The nanobody in this design run covered a mostly helical surface of protein S100 from Passeriformes, the perching birds. Hydrophobic side chains from several helices lined the site, with a polar loop and scattered charges around them.

Target sequence: MPTETERCIESLLAVFQRYAGREGSSVTLSKREFRAFMDTELAAFTKNQKDPGVVDRMMKKLDMNSDGQLDFQEFLNLIGGIAVACHDSLILKSPNP

Starting nanobody: QVQLQESGGGLVQAGGSLRLSCATSTHIDDLNYVAWFRQAPGKEREFVAVLDVLFGKTDYANSVKNRFTISRDNAKNTVYLQMNSLKPEDTAVYYCAADDGFGHYIRPESYSNWGQGTQVTVSS

Modelled complex:
């Protein structure tokens, strides 16, 4: 049976595949697929960001080869960054730091 | 390589206010984090405040919450730290730091670019 951590990894892969499979290459996210992912799956983290260009800038920062596509490694860099930021925010909210 | 230049430090009486500026050599939107750290004599550099550019959020150390406000002026490529209700324990060299990676924003080790520091002294 998969462990809890293995299930988390499987879920991240499944989410990536769901959005990457919509158009073009099924192994990378297009900008349109990435925007759909951000708007649907990370809406709570982006709700205070009102700049319509934020998704474009994130794409540019994550897209290491500048081909307008995100592979799974680049996608995980974003997820890792969000997880780290959430952890830092939790540390800062502790009543007894 | 991003160049950072702090200004606005000085001597102020307890209860007073001061605004620090951090001019960046690049558009703020090209960065993930711009943060303020501070270091008192004999102590380690500690986190003060961060502008999370990626998600448009701010965060603060508990010791400065509701007294300090971080903000930005995109036209001037400048990040500010408004410091109100200053206390003698706020006395330190204040550093601006910036990074475009995905590391811990509360840790100095995550920042690749640092300013020279500006002294803030709060007299009792």
């Amino acid at each position: 049976m998969p462990t809890e951590t293995e299930r988390c990894i499987e879920s991240l892969l499944a989410v990536f595949q769901r959005y990457a499979g919509r158009e073009g290459s099924s192994v990378t996210l297009s900008k349109r697929e990435f925007r759909a992912f951000m708007d649907t799956e990370l809406a709570a983290f982006t709700k205070n960001q009102k700049d319509p260009g934020v998704v474009d800038r994130m794409m540019k920062k994550l897209d290491m080869n500048s081909d307008g596509q995100l592979d799974f490694q680049e996608f995980l860099n974003l997820i890792g960054g969000i997880a780290v930021a959430c952890h830092d925010s939790l540390i800062l909210k502790s009543p007894n730091p | 390589q991003v160049q950072l230049q702090e200004s606005g430090g000085g001597l102020v009486q307890a209860g007073g206010s001061l605004r620090l500026s951090c001019a960046t050599s690049t558009h703020i939107d090209d960065l993930n984090y711009v943060a303020w750290f501070r270091q008192a004599p004999g102590k380690e550099r500690e986190f003060v405040a961060v502008l999370d550019v990626l998600f448009g959020k701010t965060d603060y150390a508990n010791s400065v919450k509701n007294r300090f406000t971080i903000s930005r002026d995109n036209a001037k490529n400048t990040v500010y730290l408004q410091m109100n209700s200053l206390k003698p324990e706020d006395t330190a060299v204040y550093y601006c730091a910036a990074d475009d990676g995905f590391g811990h924003y509360i840790r100095p080790e995550s920042y690749s670019n640092w300013g020279q520091g500006t002294q803030v002294t709060v007299s009792s």

Every structure here was predicted, and every outcome came from comparing modelled interfaces, not from measurement. Numbering runs sequentially along each chain and follows no antibody scheme.

At the start, the binder's CDR1 loop lay against target R57 and K61, CDR2 covered target F45 and M58, and CDR3 followed the target helix from G81 to L92. Each variant was built on the best design so far, the incumbent.

## Variant 1: D52R/F55I

D52R/F55I, both in CDR2, brought a large predicted loss. Binder D52 had lacked a regular partner, while F55 had nestled among target F45, T46, M58 and I82. The variant could not be placed reliably on the target, so its contacts were unknown.

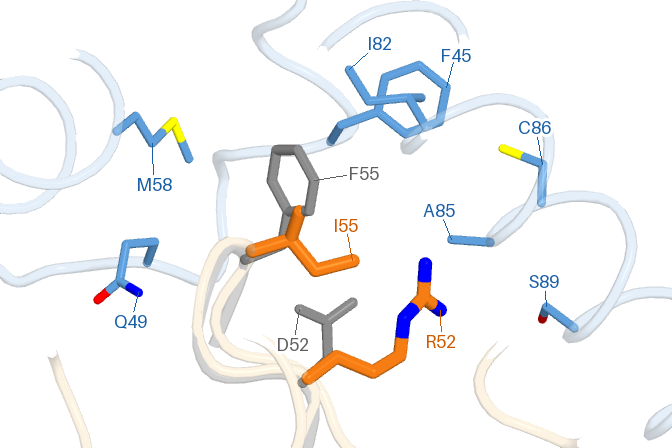
D52R and F55I overlaid on the earlier pose near target F45, M58 and A85, with old side chains gray, new ones orange and target residues blue. Here and below, any dashes link polar atoms that lie close in one sampled model; the text counts only contacts that most of the models share.

## Variant 2: D52R/F55I/G56N

D52R/F55I/G56N was predicted to bind far worse than the starting design. The additional change replaced a CDR2 glycine that had grazed target N48 and Q49. Again no trustworthy pose emerged, and the starting design remained the incumbent.

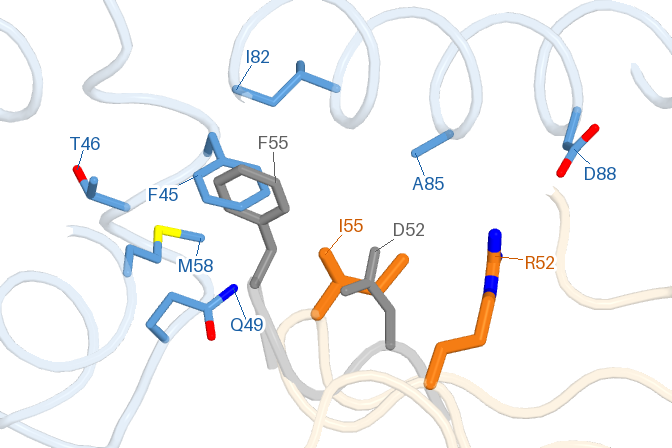
D52R and F55I with target F45, M58, I82 and D88.

## Variant 3: G56N/D99E

With G56N/D99E, the modelled interface improved, and both changes were carried forward. Glycine has no side chain to offer, but the amide of binder N56 hydrogen-bonded to the backbone of target N48. In CDR3, position 99 made no consistent contact before or after, while F102 gained packing against target L78. The new hydrogen bond was a plausible cause, though neither change was tested alone.

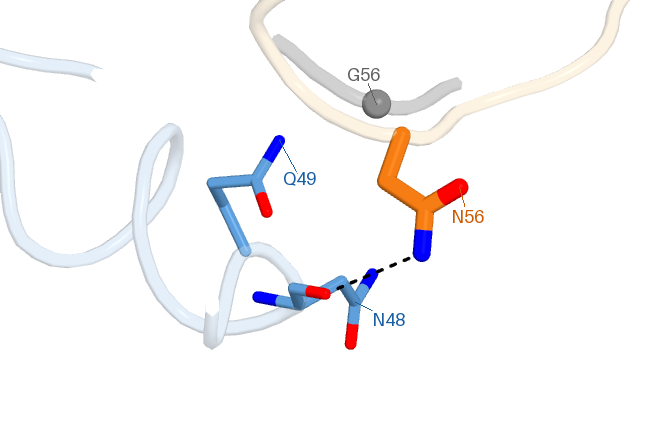
G56N beside target N48 and Q49.

## Variant 4: F55I/K57S/D100S

F55I/K57S/D100S was expected to be a much weaker binder than the new incumbent. Besides removing the ring at 55, it shortened CDR2's K57, which had no stable contact, and CDR3's D100, which had brushed target K61. The resulting pose was too uncertain to assign blame.

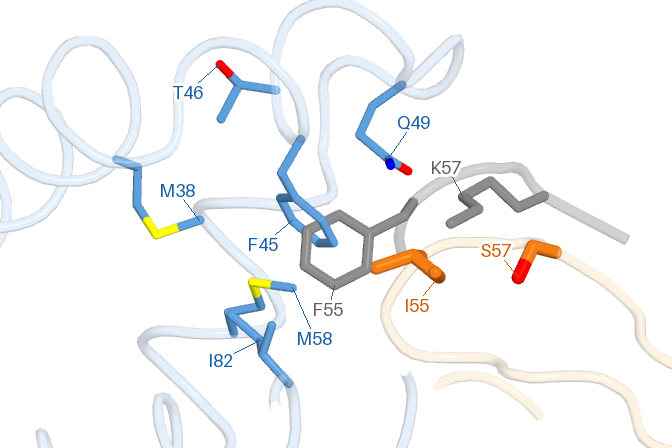
F55I and K57S with target F45, T46, M58 and I82.

## Variant 5: D52R/F55I/D100S

A large predicted loss followed D52R/F55I/D100S. Of the binder residues replaced, only F55 had packed substantially on the target. That made its replacement a suspect, but there was no dependable pose to inspect.

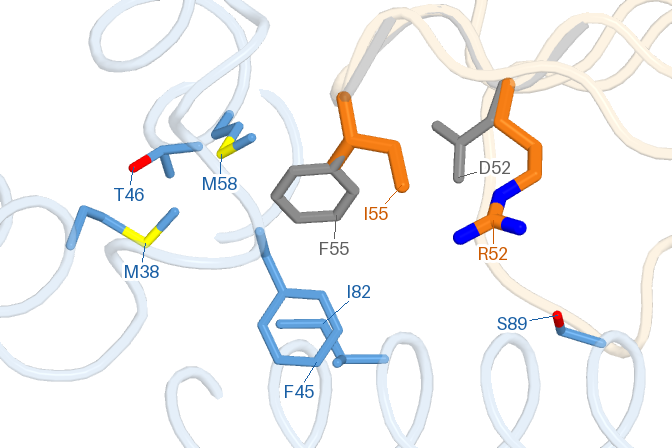
D52R and F55I overlaid on the earlier pose near target F45, M58 and S89.

## Variant 6: F55I

F55I alone was predicted to bind far worse, and left the nanobody's placement unresolved. Isoleucine is hydrophobic too, but it is smaller than phenylalanine and branches next to the backbone. In this incumbent, it probably could not stand in for a flat ring spanning target F45, T46, M58 and I82.

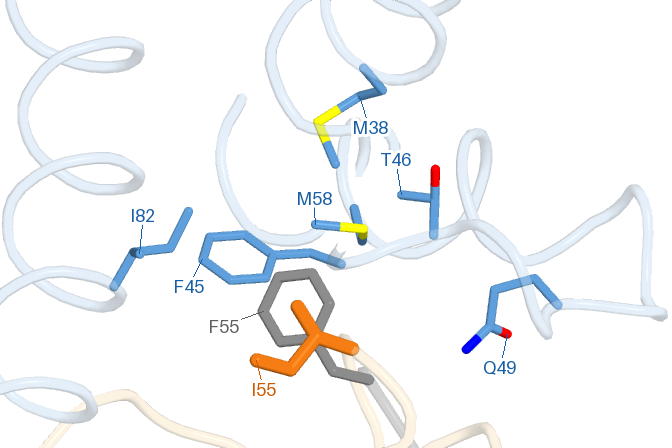
F55I among target F45, T46, M58 and I82.

## Variant 7: F55L

With F55L, the modelled interface deteriorated sharply. Leucine still met target F45 but no longer packed against T46, M58 or I82. Binder V53 and L54 also lost their backbone hydrogen bonds to target Q49, and binder N32 its packing on target K61. Here the ring seemed to help seat the surrounding loop.

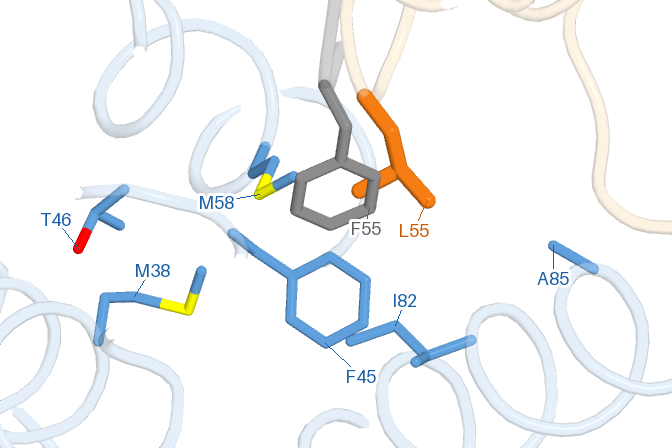
F55L among target F45, T46, M58 and I82.

## Variant 8: L31F/L54F/D59P

L31F/L54F/D59P was expected to be a weaker binder. Position 31, in CDR1, only skimmed target K61 either way. In CDR2, F54 kept target M58 and reached L78, but lost the backbone hydrogen bond to target Q49. Proline at 59 gave up a hydrogen bond to target S89 and most of the contact with L92.

Binder Y105 picked up both S89 and L92, while binder N32 stopped packing on target K61. The losses apparently outweighed the gains, though no single change could be blamed.

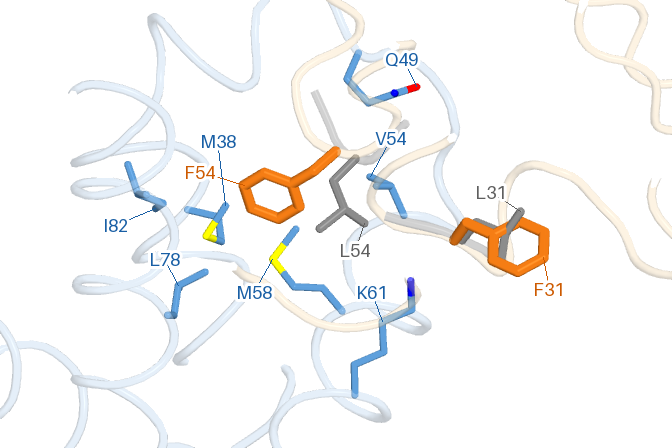
L31F and L54F with target Q49, M58, K61 and L78.

## Variant 9: F55I/G101D

F55I/G101D produced a large predicted loss. Like leucine before it, binder I55 retained only target F45 from the ring's partners. Position 101, in CDR3, had no lasting contact as either residue. Binder L54 gained a backbone hydrogen bond to target R57, but binder D29 lost its own, and N32 no longer packed on target K61, suggesting that CDR1 had shifted.

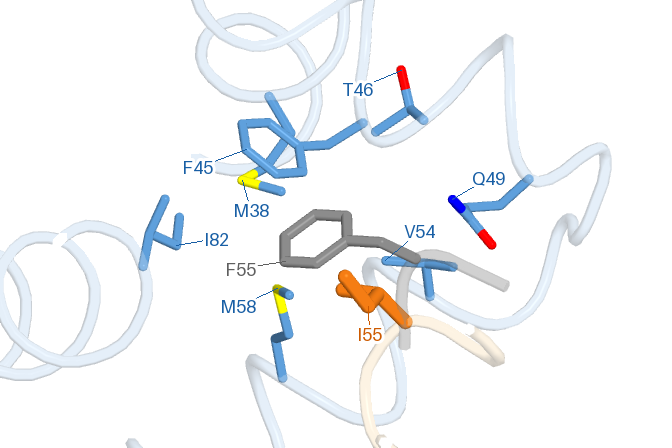
F55I with target F45, V54, M58 and I82.

## Variant 10: N56Q

N56Q was predicted to bind much worse. Glutamine carries the same amide one carbon farther out, yet it lost the hydrogen bond to the target's N48 backbone and merely grazed Q49. Hydrogen bonds from binder V53 to target Q49 and binder N62 to target S94 also disappeared, as did binder F55's packing on target T46. Side-chain length appeared to matter at this loop.

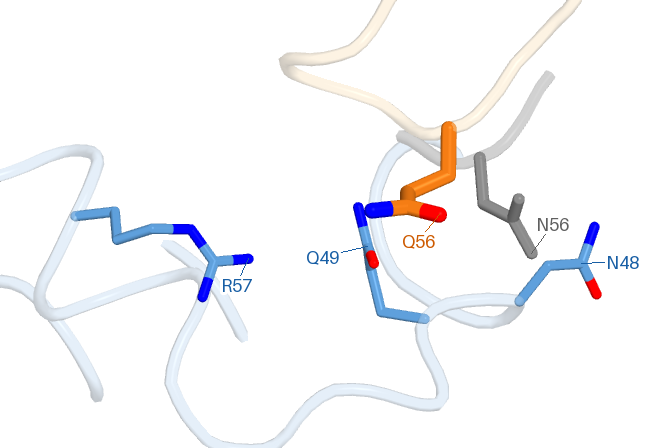
N56Q beside target N48, Q49 and R57.

## Variant 11: D52R

D52R alone gave a predicted gain and joined the incumbent. Where aspartate had made no regular contact, arginine lightly touched target A85. Binder L54 gained packing on target V54 and K61, and binder D100 a backbone hydrogen bond to K61. Meanwhile binder N32 let go of K61, and binder D59 lost its hydrogen bond to target S89.

The arginine formed no salt bridge with the target, so the benefit may have been indirect. Its earlier appearances had all been alongside F55I, a reminder that a losing combination can contain a useful change.

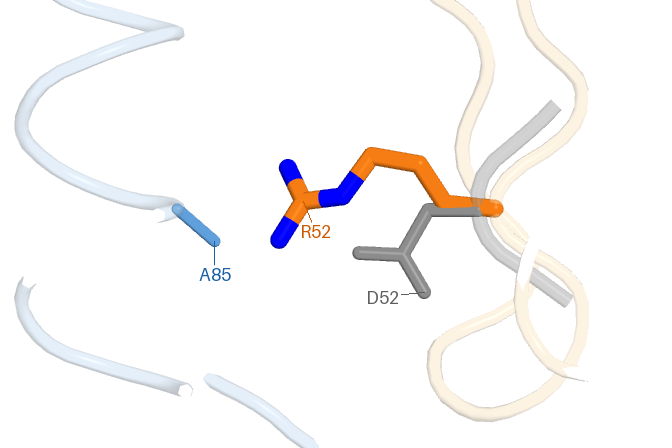
D52R beside target A85.

## Variant 12: Y33F/F55I/K57S

Y33F/F55I/K57S was expected to be a stronger binder, and became the incumbent. The contacts did not explain why. Binder I55 again kept only target F45. Position 33, in CDR1, lost a faint contact with target A85, and position 57 lost similar ones with target A44, F45 and N48. The visible gain was binder Y105 packing on target L92.

The cost of F55I evidently depended on its surroundings. Binder R52 had not rescued it in earlier combinations, nor had S57. Their pairing, Y33F or the wider background may have made the difference.

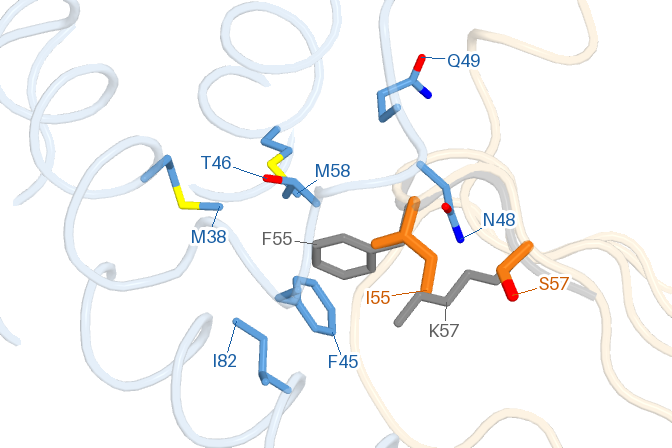
F55I and K57S with target F45, N48, M58 and I82.

## Variant 13: I106G

After I106G, the modelled interface deteriorated severely. This CDR3 isoleucine had rested against target D88, I91 and L92, with its backbone hydrogen-bonded to D88. The variant had no reliable pose. Glycine removes the side chain and frees the backbone, and either effect could have hurt.

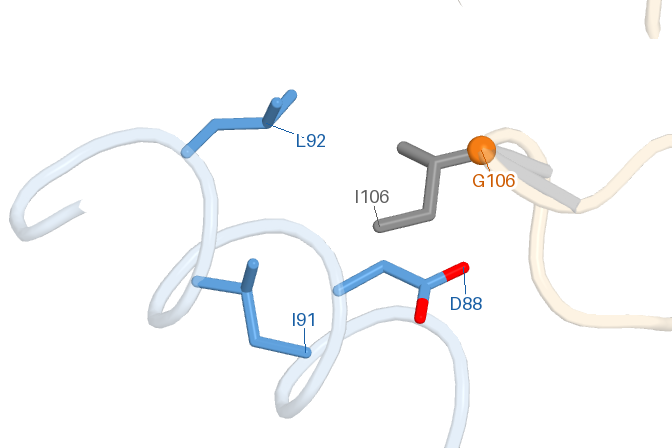
I106G overlaid on the earlier pose beside target D88, I91 and L92.

## Variant 14: F102V

F102V came with a large predicted loss. The CDR3 ring had lain against target M58, K61, L62 and L78, whereas valine met only G81. Binder L54 also lost its packing on target K61. Valine was probably too short to bridge these helices.

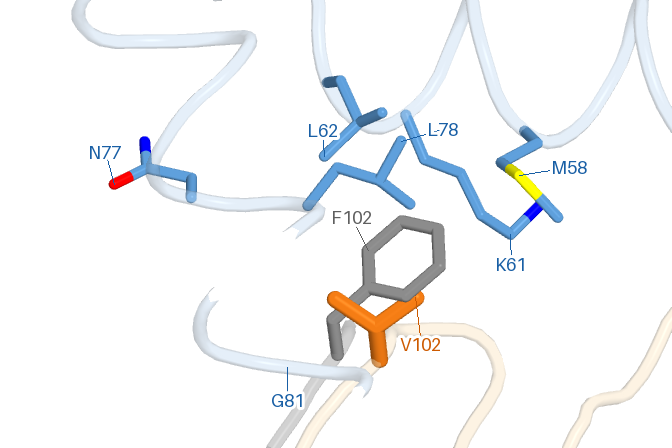
F102V among target M58, K61, L62, L78 and G81.

## Variant 15: L54K/D100P

L54K/D100P was predicted to bind far worse, and yielded no credible placement. Binder L54 had packed on target V54, M58 and K61, a setting likely to disfavor another positive charge. Binder D100 had hydrogen-bonded to K61 through its backbone, which proline may have distorted. Either change could have been responsible.

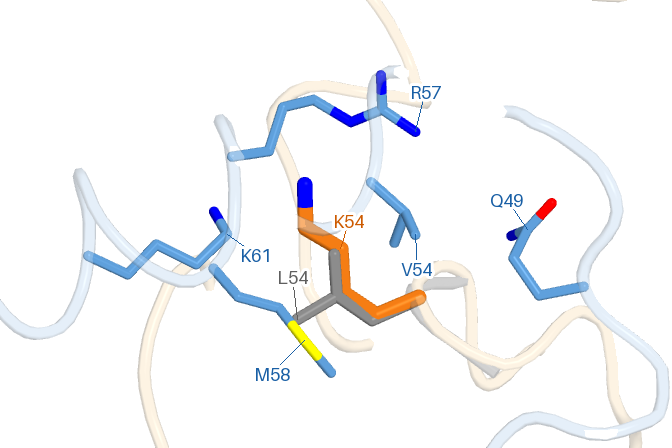
L54K overlaid on the earlier pose near target V54, R57, M58 and K61.

## Variant 16: Y105V

Y105V was expected to be a much weaker binder. The CDR3 tyrosine had covered target A85, D88 and L92, hydrogen-bonding to D88 and the backbone of S89. The new pose was too uncertain to read, but valine presumably lacked the reach, and it has no hydroxyl.

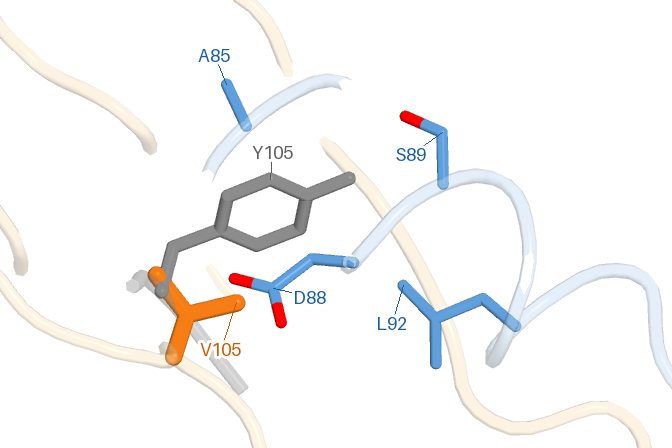
Y105V beside target A85, D88, S89 and L92.

## What the predictions favored

The best design was variant 12, carrying Y33F/D52R/F55I/G56N/K57S/D99E. Its interface was modelled with confidence, and it was predicted to bind far better than the start.

Final nanobody: QVQLQESGGGLVQAGGSLRLSCATSTHIDDLNFVAWFRQAPGKEREFVAVLRVLINSTDYANSVKNRFTISRDNAKNTVYLQMNSLKPEDTAVYYCAAEDGFGHYIRPESYSNWGQGTQVTVSS

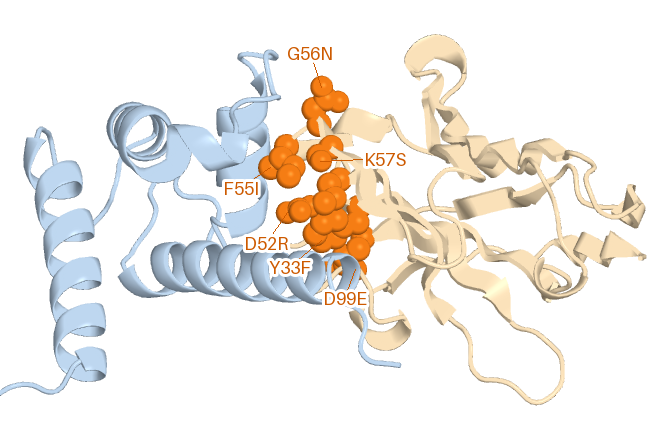
The final complex, with the target pale blue, the binder pale orange and side chains that differ from the start as orange spheres.

In CDR3, the predictions favored large hydrophobic side chains against the target's helices: F102 over M58, L62 and L78, and Y105 and I106 around D88 and L92. Shrinking any of them was costly. Binder H104, never varied, also hydrogen-bonded to target D88.

In CDR2, they favored arginine over aspartate at 52, and asparagine at 56 to reach the target's N48 backbone. Leucine stayed at 54, packed against target M58 with its backbone bonded to Q49, although its replacements were tested only in combinations. Position 55 preferred phenylalanine in every setting but the final one.

The predictions argued against trimming the CDR3 side chains that carried the interface, lengthening the amide at 56 and, less certainly, introducing lysine at 54 or proline at 59 or 100. They supported giving up the ring at 55 only together with changes around it.